A tryptophan on a helix of the target, a protein adenylyltransferase, is the most distinctive residue of this site. Aliphatic side chains lie beside it, and charged ones lie around them. The binder is an 81-residue minibinder. All structures and outcomes here are computed rather than measured, and real binding may differ.

Target sequence: MKSLEEIEEILRRHKDELHKRFGVKKIAIFGSYARGEADELSDIDILIEFERPIGWEIVDLKEYLEEILGVRVDLITKNAALSRKRLWEQIRRDIVYV

Starting binder sequence: SEKERIEAARKALEEALKTAPPEERESVEFLLKLAEKMEKGELTLDEFNQQIYDDLPPNGLEVMKRVKKNGGLLIPARKNQ

Predicted structure:
Amino acid sequence: MKSLEEIEEILRRHKDELHKRFGVKKIAIFGSYARGEADELSDIDILIEFERPIGWEIVDLKEYLEEILGVRVDLITKNAALSRKRLWEQIRRDIVYV
Amino acid sequence: SEKERIEAARKALEEALKTAPPEERESVEFLLKLAEKMEKGELTLDEFNQQIYDDLPPNGLEVMKRVKKNGGLLIPARKNQ
Repeated sequence: MKSLEEIEEILRRHKDELHKRFGVKKIAIFGSYARGEADELSDIDILIEFERPIGWEIVDLKEYLEEILGVRVDLITKNAALSRKRLWEQIRRDIVYV
Repeated sequence: SEKERIEAARKALEEALKTAPPEERESVEFLLKLAEKMEKGELTLDEFNQQIYDDLPPNGLEVMKRVKKNGGLLIPARKNQ
């Protein structure tokens, strides 16, 4: 099971590809991995800000992240998170920007 | 063709709605509404992309992944197509 620091390092190494291929502007980790409470069954919760909206390509982004991290990934966009006040309050407590 | 892919996506989402567990129902309904609008010509690809960015519910990506597997991918319109 990867630590938060290992996940951050992997994402940092791939930031240029994330930006170039998917338009990712900012990427953050939240949830159990950010709290240090993850186990080997935990998905990595990731919040994404894009330079411009992408549609179905977000599925390809999820698959790319799962490949480089070797763990299942749940993605949410920042705007979708902000539109859900209760969810955003939970995310905001733990969020770690890479 | 783009029309065929939109129709396939709508059909896949209609089937998903029949079997959606409670945690996915919001996502299926959200995507089905968008696909129906696109099929009617009432929603552009840019507007679809904005809706995903603004409002995709939790678990929405799992639904989108399933739809993509079934050939229901909503492909971006290009200027030269």

The binder's third and fourth helices make most of the initial contacts. Phe48, Met64, Val67, Lys68, Leu73 and Leu74 of the binder surround the tryptophan, target Trp56. Each round makes substitutions in the template, the best design so far, and is judged against it.

Round 1 puts tyrosine in place of Gln50, a third-helix residue that grazes target Pro53. Computed against the template, the substitution is negative for binding. The ring rests on the proline, but binder Asn49 stops doing so and binder Lys68 leaves target Val59. The added bulk may disturb neighboring contacts.

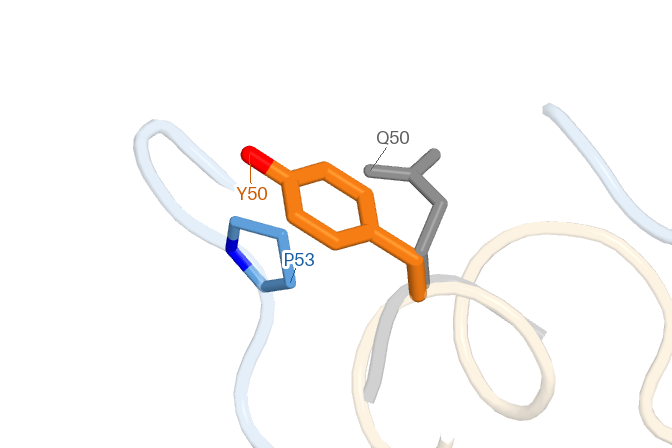
Tyrosine in place of Gln50 beside target Pro53, with the old side chain gray, the new one orange and target residues blue. Each close-up shows one of several predicted models, with close polar atoms joined by dashes; the text goes by what most predictions agree on, which may be fewer bonds.

Round 2 examines leucine in place of Ile52 and arginine in place of Leu56. Ile52, in the third helix, brushes target Ile54, Gly55 and Thr77, while Leu56, in the following loop, brushes target Ala80 and Arg84. Predicted binding is greatly diminished, and no reliable pose emerges. An arginine near target Arg84 could be repelled, though the two effects cannot be separated.

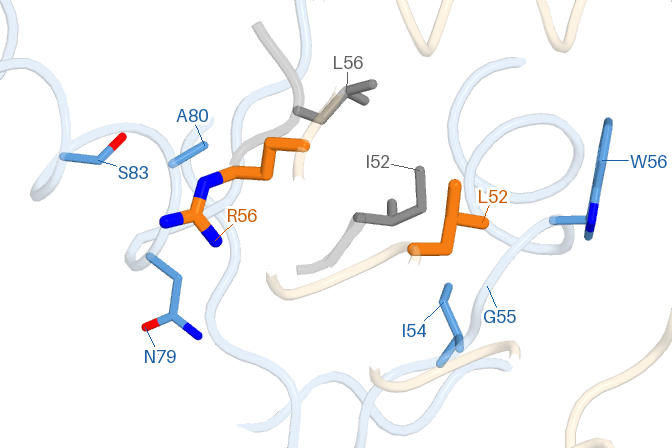
Leucine in place of Ile52 and arginine in place of Leu56, with target Ile54, Gly55, Asn79 and Ala80.

Round 3 has phenylalanine in place of Met64 and aspartate in place of Lys68, both in the fourth helix. Met64 lies against target Trp56 and Ile58, and Lys68 lies against target Trp56 and Val59 while pairing with target Asp60. With these, the binder is expected to grip far worse. Its placement becomes uncertain. Aspartate would face a like charge, and a rigid ring may not fit where flexible methionine does.

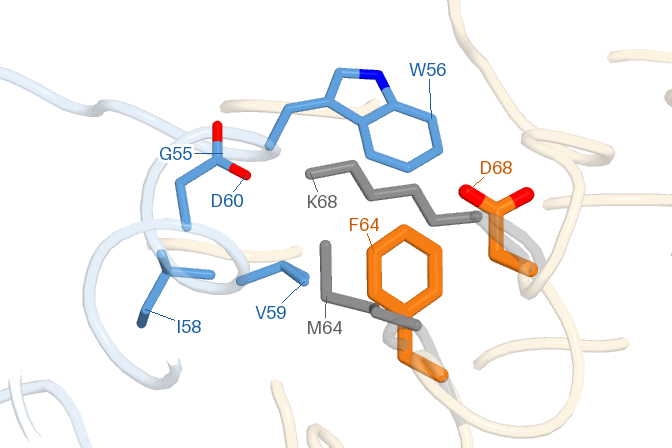
Phenylalanine in place of Met64 and aspartate in place of Lys68, with target Trp56, Ile58, Val59 and Asp60.

Round 4 puts tryptophan in place of Leu61, which nestles among target Ile58, Val59, Lys62 and Leu75 from the fourth helix. The computed effect is strongly negative for binding. No dependable complex results, probably because the indole is too large for this hollow.

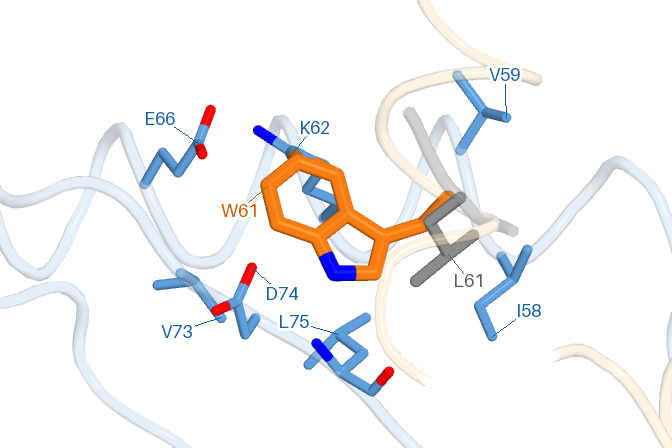
Tryptophan in place of Leu61, with target Ile58, Val59, Lys62 and Leu75.

Round 5 examines aspartate in place of Glu26 and tyrosine in place of Leu74. Glu26, in the second helix, forms a salt bridge with target Arg84, and the loop residue Leu74 touches target Trp56. Predicted binding is enhanced, and the variant becomes the template. Asp26 makes no lasting contact, Tyr74 just reaches target Asp60, and binder Asp55 takes over the salt bridge. These contacts do not readily explain the gain.

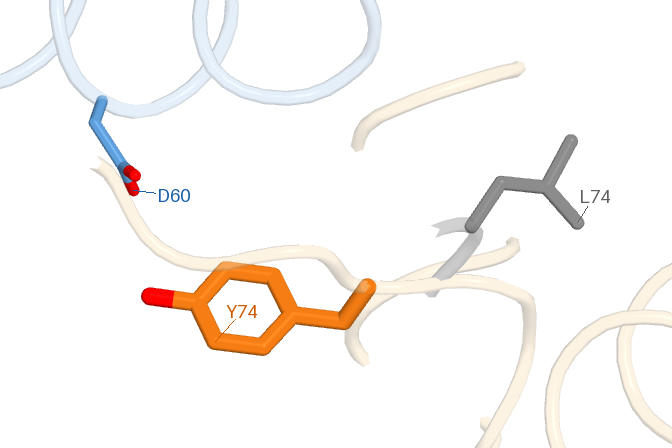
Tyrosine in place of Leu74 near target Asp60, with the earlier binder superimposed on the new pose.

Round 6 has phenylalanine in place of Ile52 and isoleucine in place of Asp54. Ile52 lightly touches target Ile54, Gly55 and Thr77, and Asp54, on the same helix, hydrogen-bonds to target Asn79. With this pair, the modelled grip is much weaker. No trustworthy pose is found. Isoleucine cannot make the side-chain hydrogen bond, and the ring may crowd the target's loop, so either could be responsible.

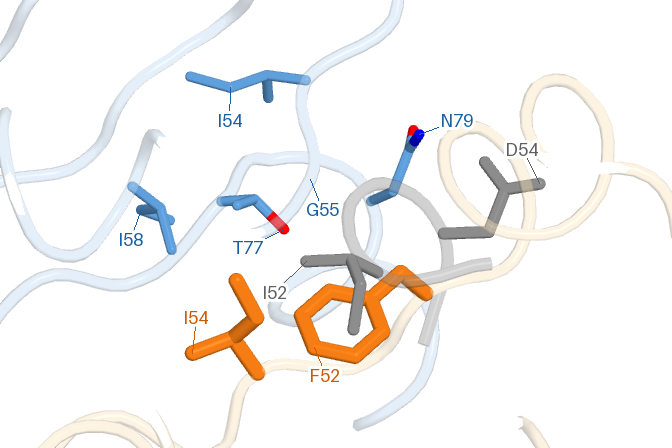
Phenylalanine in place of Ile52 and isoleucine in place of Asp54, with target Ile54, Gly55, Thr77 and Asn79.

Round 7 puts valine in place of Ile52 alone, trimming the side chain that skims target Ile54, Gly55 and Thr77. Relative to the template, this is computed to be negative for binding. Valine retains only the touch on target Thr77, and binder Tyr53 loses a backbone hydrogen bond with target Ala80. Isoleucine's shape may help seat the helix, despite its slight contacts.

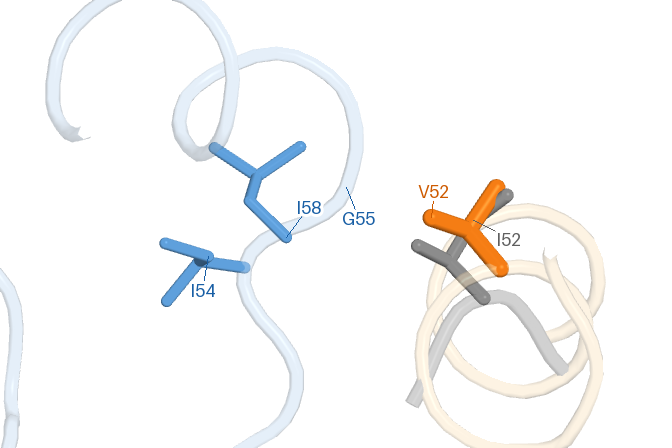
Valine in place of Ile52, with target Ile54, Gly55 and Ile58.

Round 8 examines glycine in place of Leu56 and isoleucine in place of Pro76. Both are loop residues, the leucine grazing target Ala80 and Arg84 and the proline target Glu57. Expected binding is sharply diminished, and the binder finds no clear position. Gaining a glycine and losing a proline could both loosen the loops.

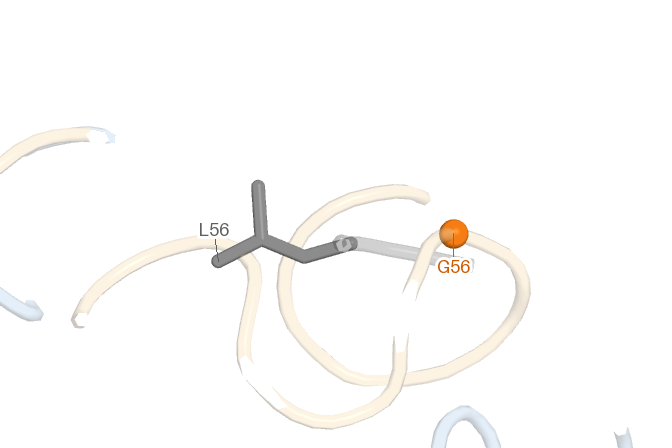
Glycine in place of Leu56, with the variant superimposed on the earlier pose and no target residue near enough to draw.

Round 9 has tyrosine in place of Asp55, at the end of the third helix, where aspartate holds target Arg84 through a salt bridge and a backbone hydrogen bond. With tyrosine, the binder is predicted to grip better, and the substitution is carried forward. The backbone bond survives, so the salt bridge appears dispensable. Binder Glu62 also moves away from the like charge of target Asp74, but that happens in round 7 too, leaving the cause unclear.

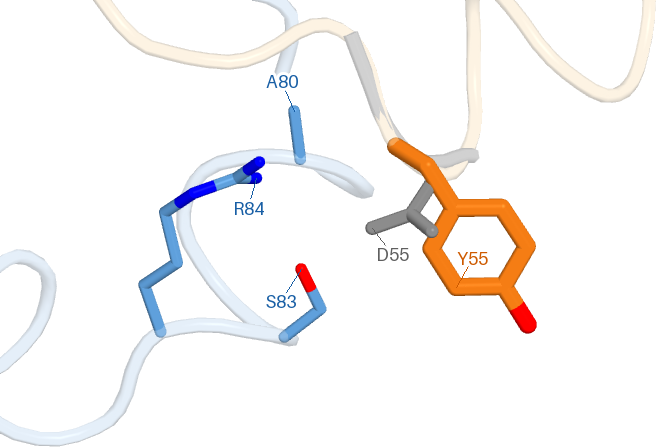
Tyrosine in place of Asp55, with target Ala80, Ser83 and Arg84.

Round 10 puts lysine in place of Val67 and valine in place of Leu73. Val67 meets target Trp56 from the fourth helix, whereas the loop residue Leu73 now has no persistent target contact. The computed result is strongly negative for binding. Neither new residue engages the target steadily, and binder Pro76 comes to touch the tryptophan. A charge probably suits the indole's nonpolar surroundings poorly, although Val73 may contribute.

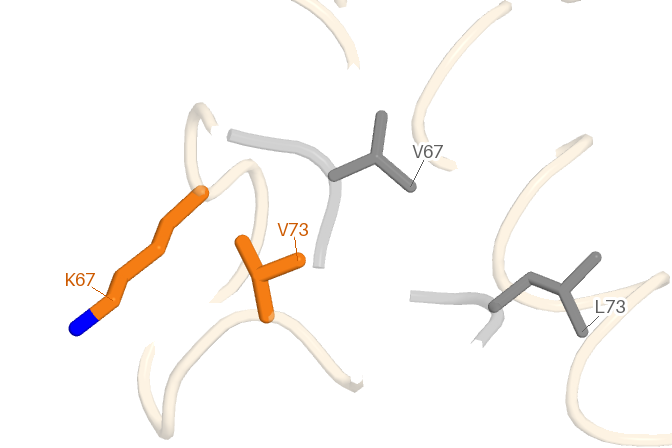
Lysine in place of Val67 and valine in place of Leu73, with the earlier binder superimposed on the new pose and no target residue near enough to draw.

Round 11 examines glutamate in place of Gln50 and leucine in place of Met64. Gln50 brushes target Pro53 and Asn79, and Met64 rests on target Trp56 and Ile58. Predicted binding is heavily diminished, with no credible pose. As in round 3, the unbranched methionine may be hard to replace, but again it is not changed alone.

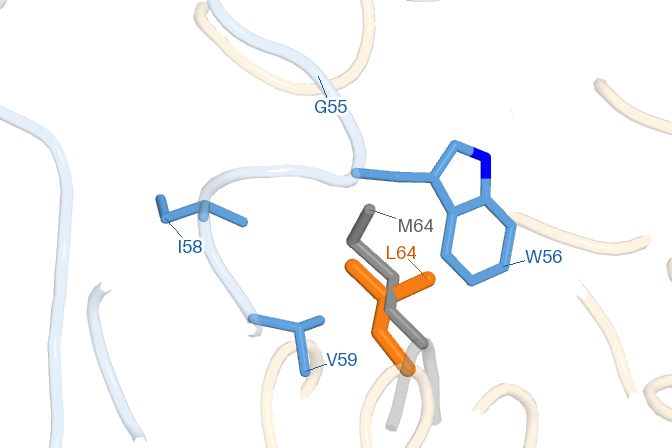
Leucine in place of Met64, with target Gly55, Trp56, Ile58 and Val59.

Round 12 has phenylalanine in place of Tyr53 and leucine in place of Tyr74. Tyr53, in the third helix, lies against target Glu49, Phe50, Pro53, Thr77 and Asn79, and its hydroxyl bonds to the backbone of target Phe50. Tyr74 by now rests on target Trp56. With both substitutions, the expected grip is far worse. Phe53 keeps most of the packing but loses that bond, the backbone bond with target Ala80 and the contact with target Glu49. Leu74 makes no stable contact, and binder Asn49 slips off target Pro53 and Ile54. The hydroxyl plausibly anchors this region, though its share of the loss is unknown.

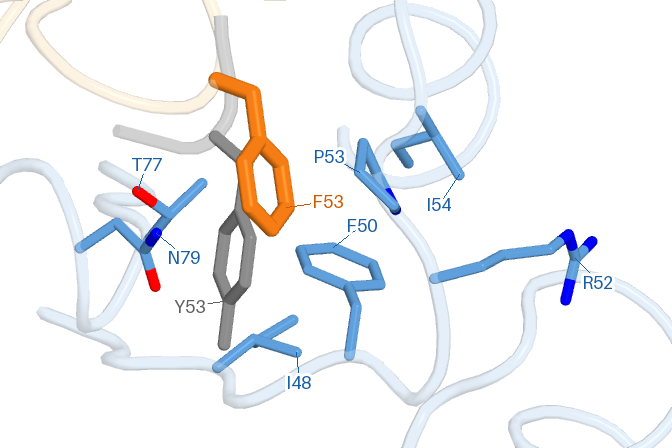
Phenylalanine in place of Tyr53, with target Phe50, Pro53, Thr77 and Asn79.

Round 13 puts valine in place of Ala77, a loop residue whose backbone hydrogen-bonds to target Glu57. The computed effect is flat for binding, and the template stays. Valine leans on the glutamate instead, binder Met64 regains a backbone bond with target Trp56, and binder Arg78 approaches the like charge of target Arg52. These changes may cancel.

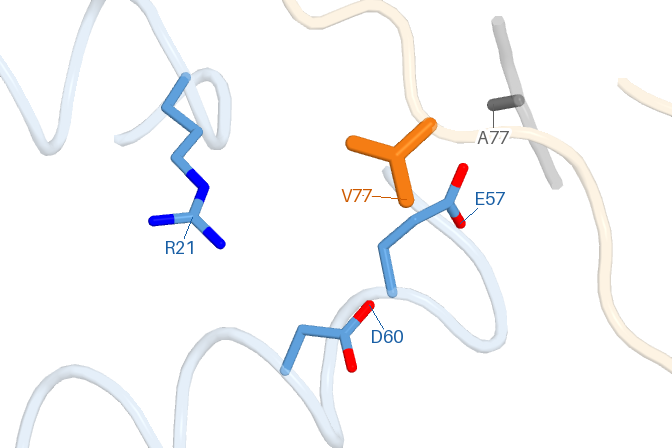
Valine in place of Ala77, with target Arg21, Glu57 and Asp60.

Round 14 examines histidine in place of Tyr55, whose backbone bonds to target Arg84, and valine in place of Leu61, which touches target Ile58, Val59, Lys62 and Leu75. Predicted binding is enhanced, and both enter the template. His55 keeps the backbone bond, and Val61 contacts target Ile58 and Lys62. A smaller residue may settle more easily where tryptophan fares badly, but neither substitution can be credited alone.

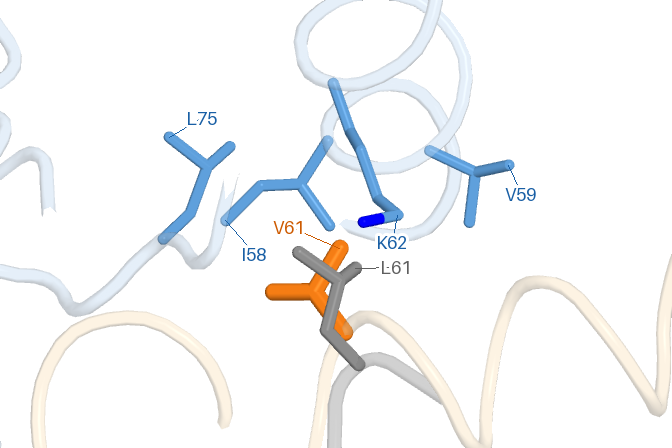
Valine in place of Leu61, with target Ile58, Val59, Lys62 and Leu75.

Round 15 has tryptophan in place of Ile52 and aspartate in place of Leu56. The isoleucine skims target Ile54, Gly55 and Thr77, and the leucine target Ala80 and Arg84. With these, the modelled grip is much poorer, and the pose is unresolved. Since arginine, glycine and aspartate at position 56 all accompany large losses, it may need a hydrophobic side chain, although each comes with another substitution.

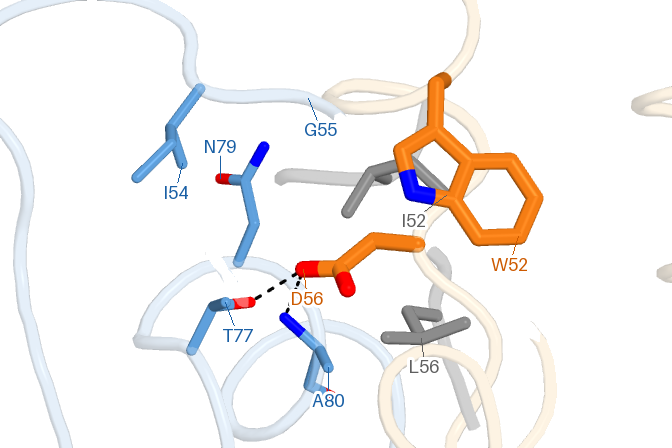
Tryptophan in place of Ile52 and aspartate in place of Leu56, with target Ile54, Gly55, Thr77 and Ala80.

Round 16 puts alanine in place of Gln50, which grazes target Pro53, and tryptophan in place of His55, whose backbone bonds to target Arg84. Computed against the template, the pair is positive for binding and is kept. Both contacts persist. Binder Asn49 gains a hydrogen bond to the backbone of target Pro53, and binder Leu56 reaches target Ile58. Alanine may leave Asn49 room that tyrosine denies it, though the tryptophan could also be responsible.

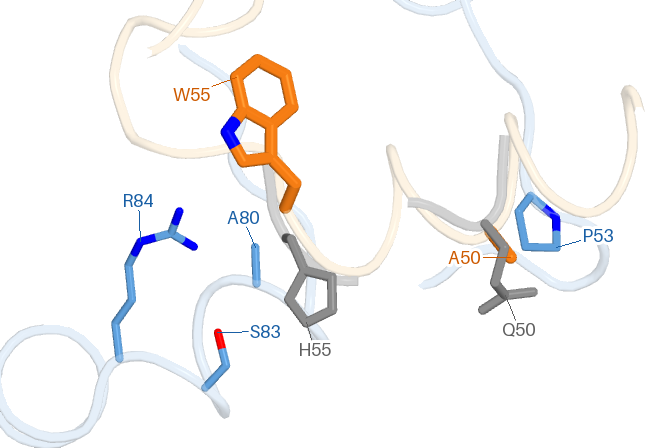
Alanine in place of Gln50 and tryptophan in place of His55, with target Pro53, Ala80, Ser83 and Arg84.

The round 16 design is the best overall, with a confidently modelled interface and far better predicted binding than the start. It differs from the start by Asp26, Ala50, Trp55, Val61 and Tyr74.

Final binder sequence: SEKERIEAARKALEEALKTAPPEERDSVEFLLKLAEKMEKGELTLDEFNAQIYDWLPPNGVEVMKRVKKNGGLYIPARKNQ

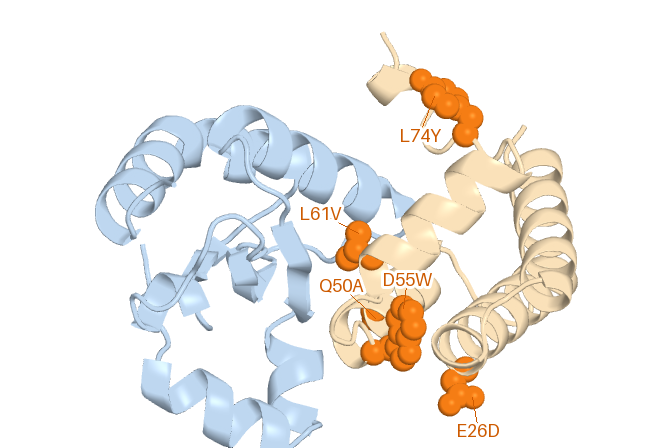
The final complex, with the target pale blue, the binder pale orange and side chains that differ from the start as orange spheres.

The predictions favor a nonpolar enclosure for target Trp56, finally supplied by binder Leu13, Phe48, Met64, Val67 and Ile75. Beside it, target Ile58 and Leu75 suit aliphatic partners, namely leucine at binder position 56 and a compact residue such as valine at 61. Isoleucine is preferred at binder position 52, even though it scarcely touches the target.

The favored polar anchors are binder Tyr53 and Asn49, which bond to the target's backbone, and binder Asp54, which bonds to target Asn79. Binder Lys68 complements target Asp60, and binder Glu62 complements target Lys62 and Arg72. Target Arg84 seems to need no salt bridge, and binder position 55 keeps its backbone bond to it with several aromatic side chains. Binder position 50 does well with a small residue.

The clearest things to avoid are tryptophan at binder position 61, tyrosine at 50 and valine at 52. Paired substitutions also argue, less directly, against large rings at binder position 52, charge at 56 or 67, an acid at 68, and giving up Met64 or the hydroxyl of Tyr53.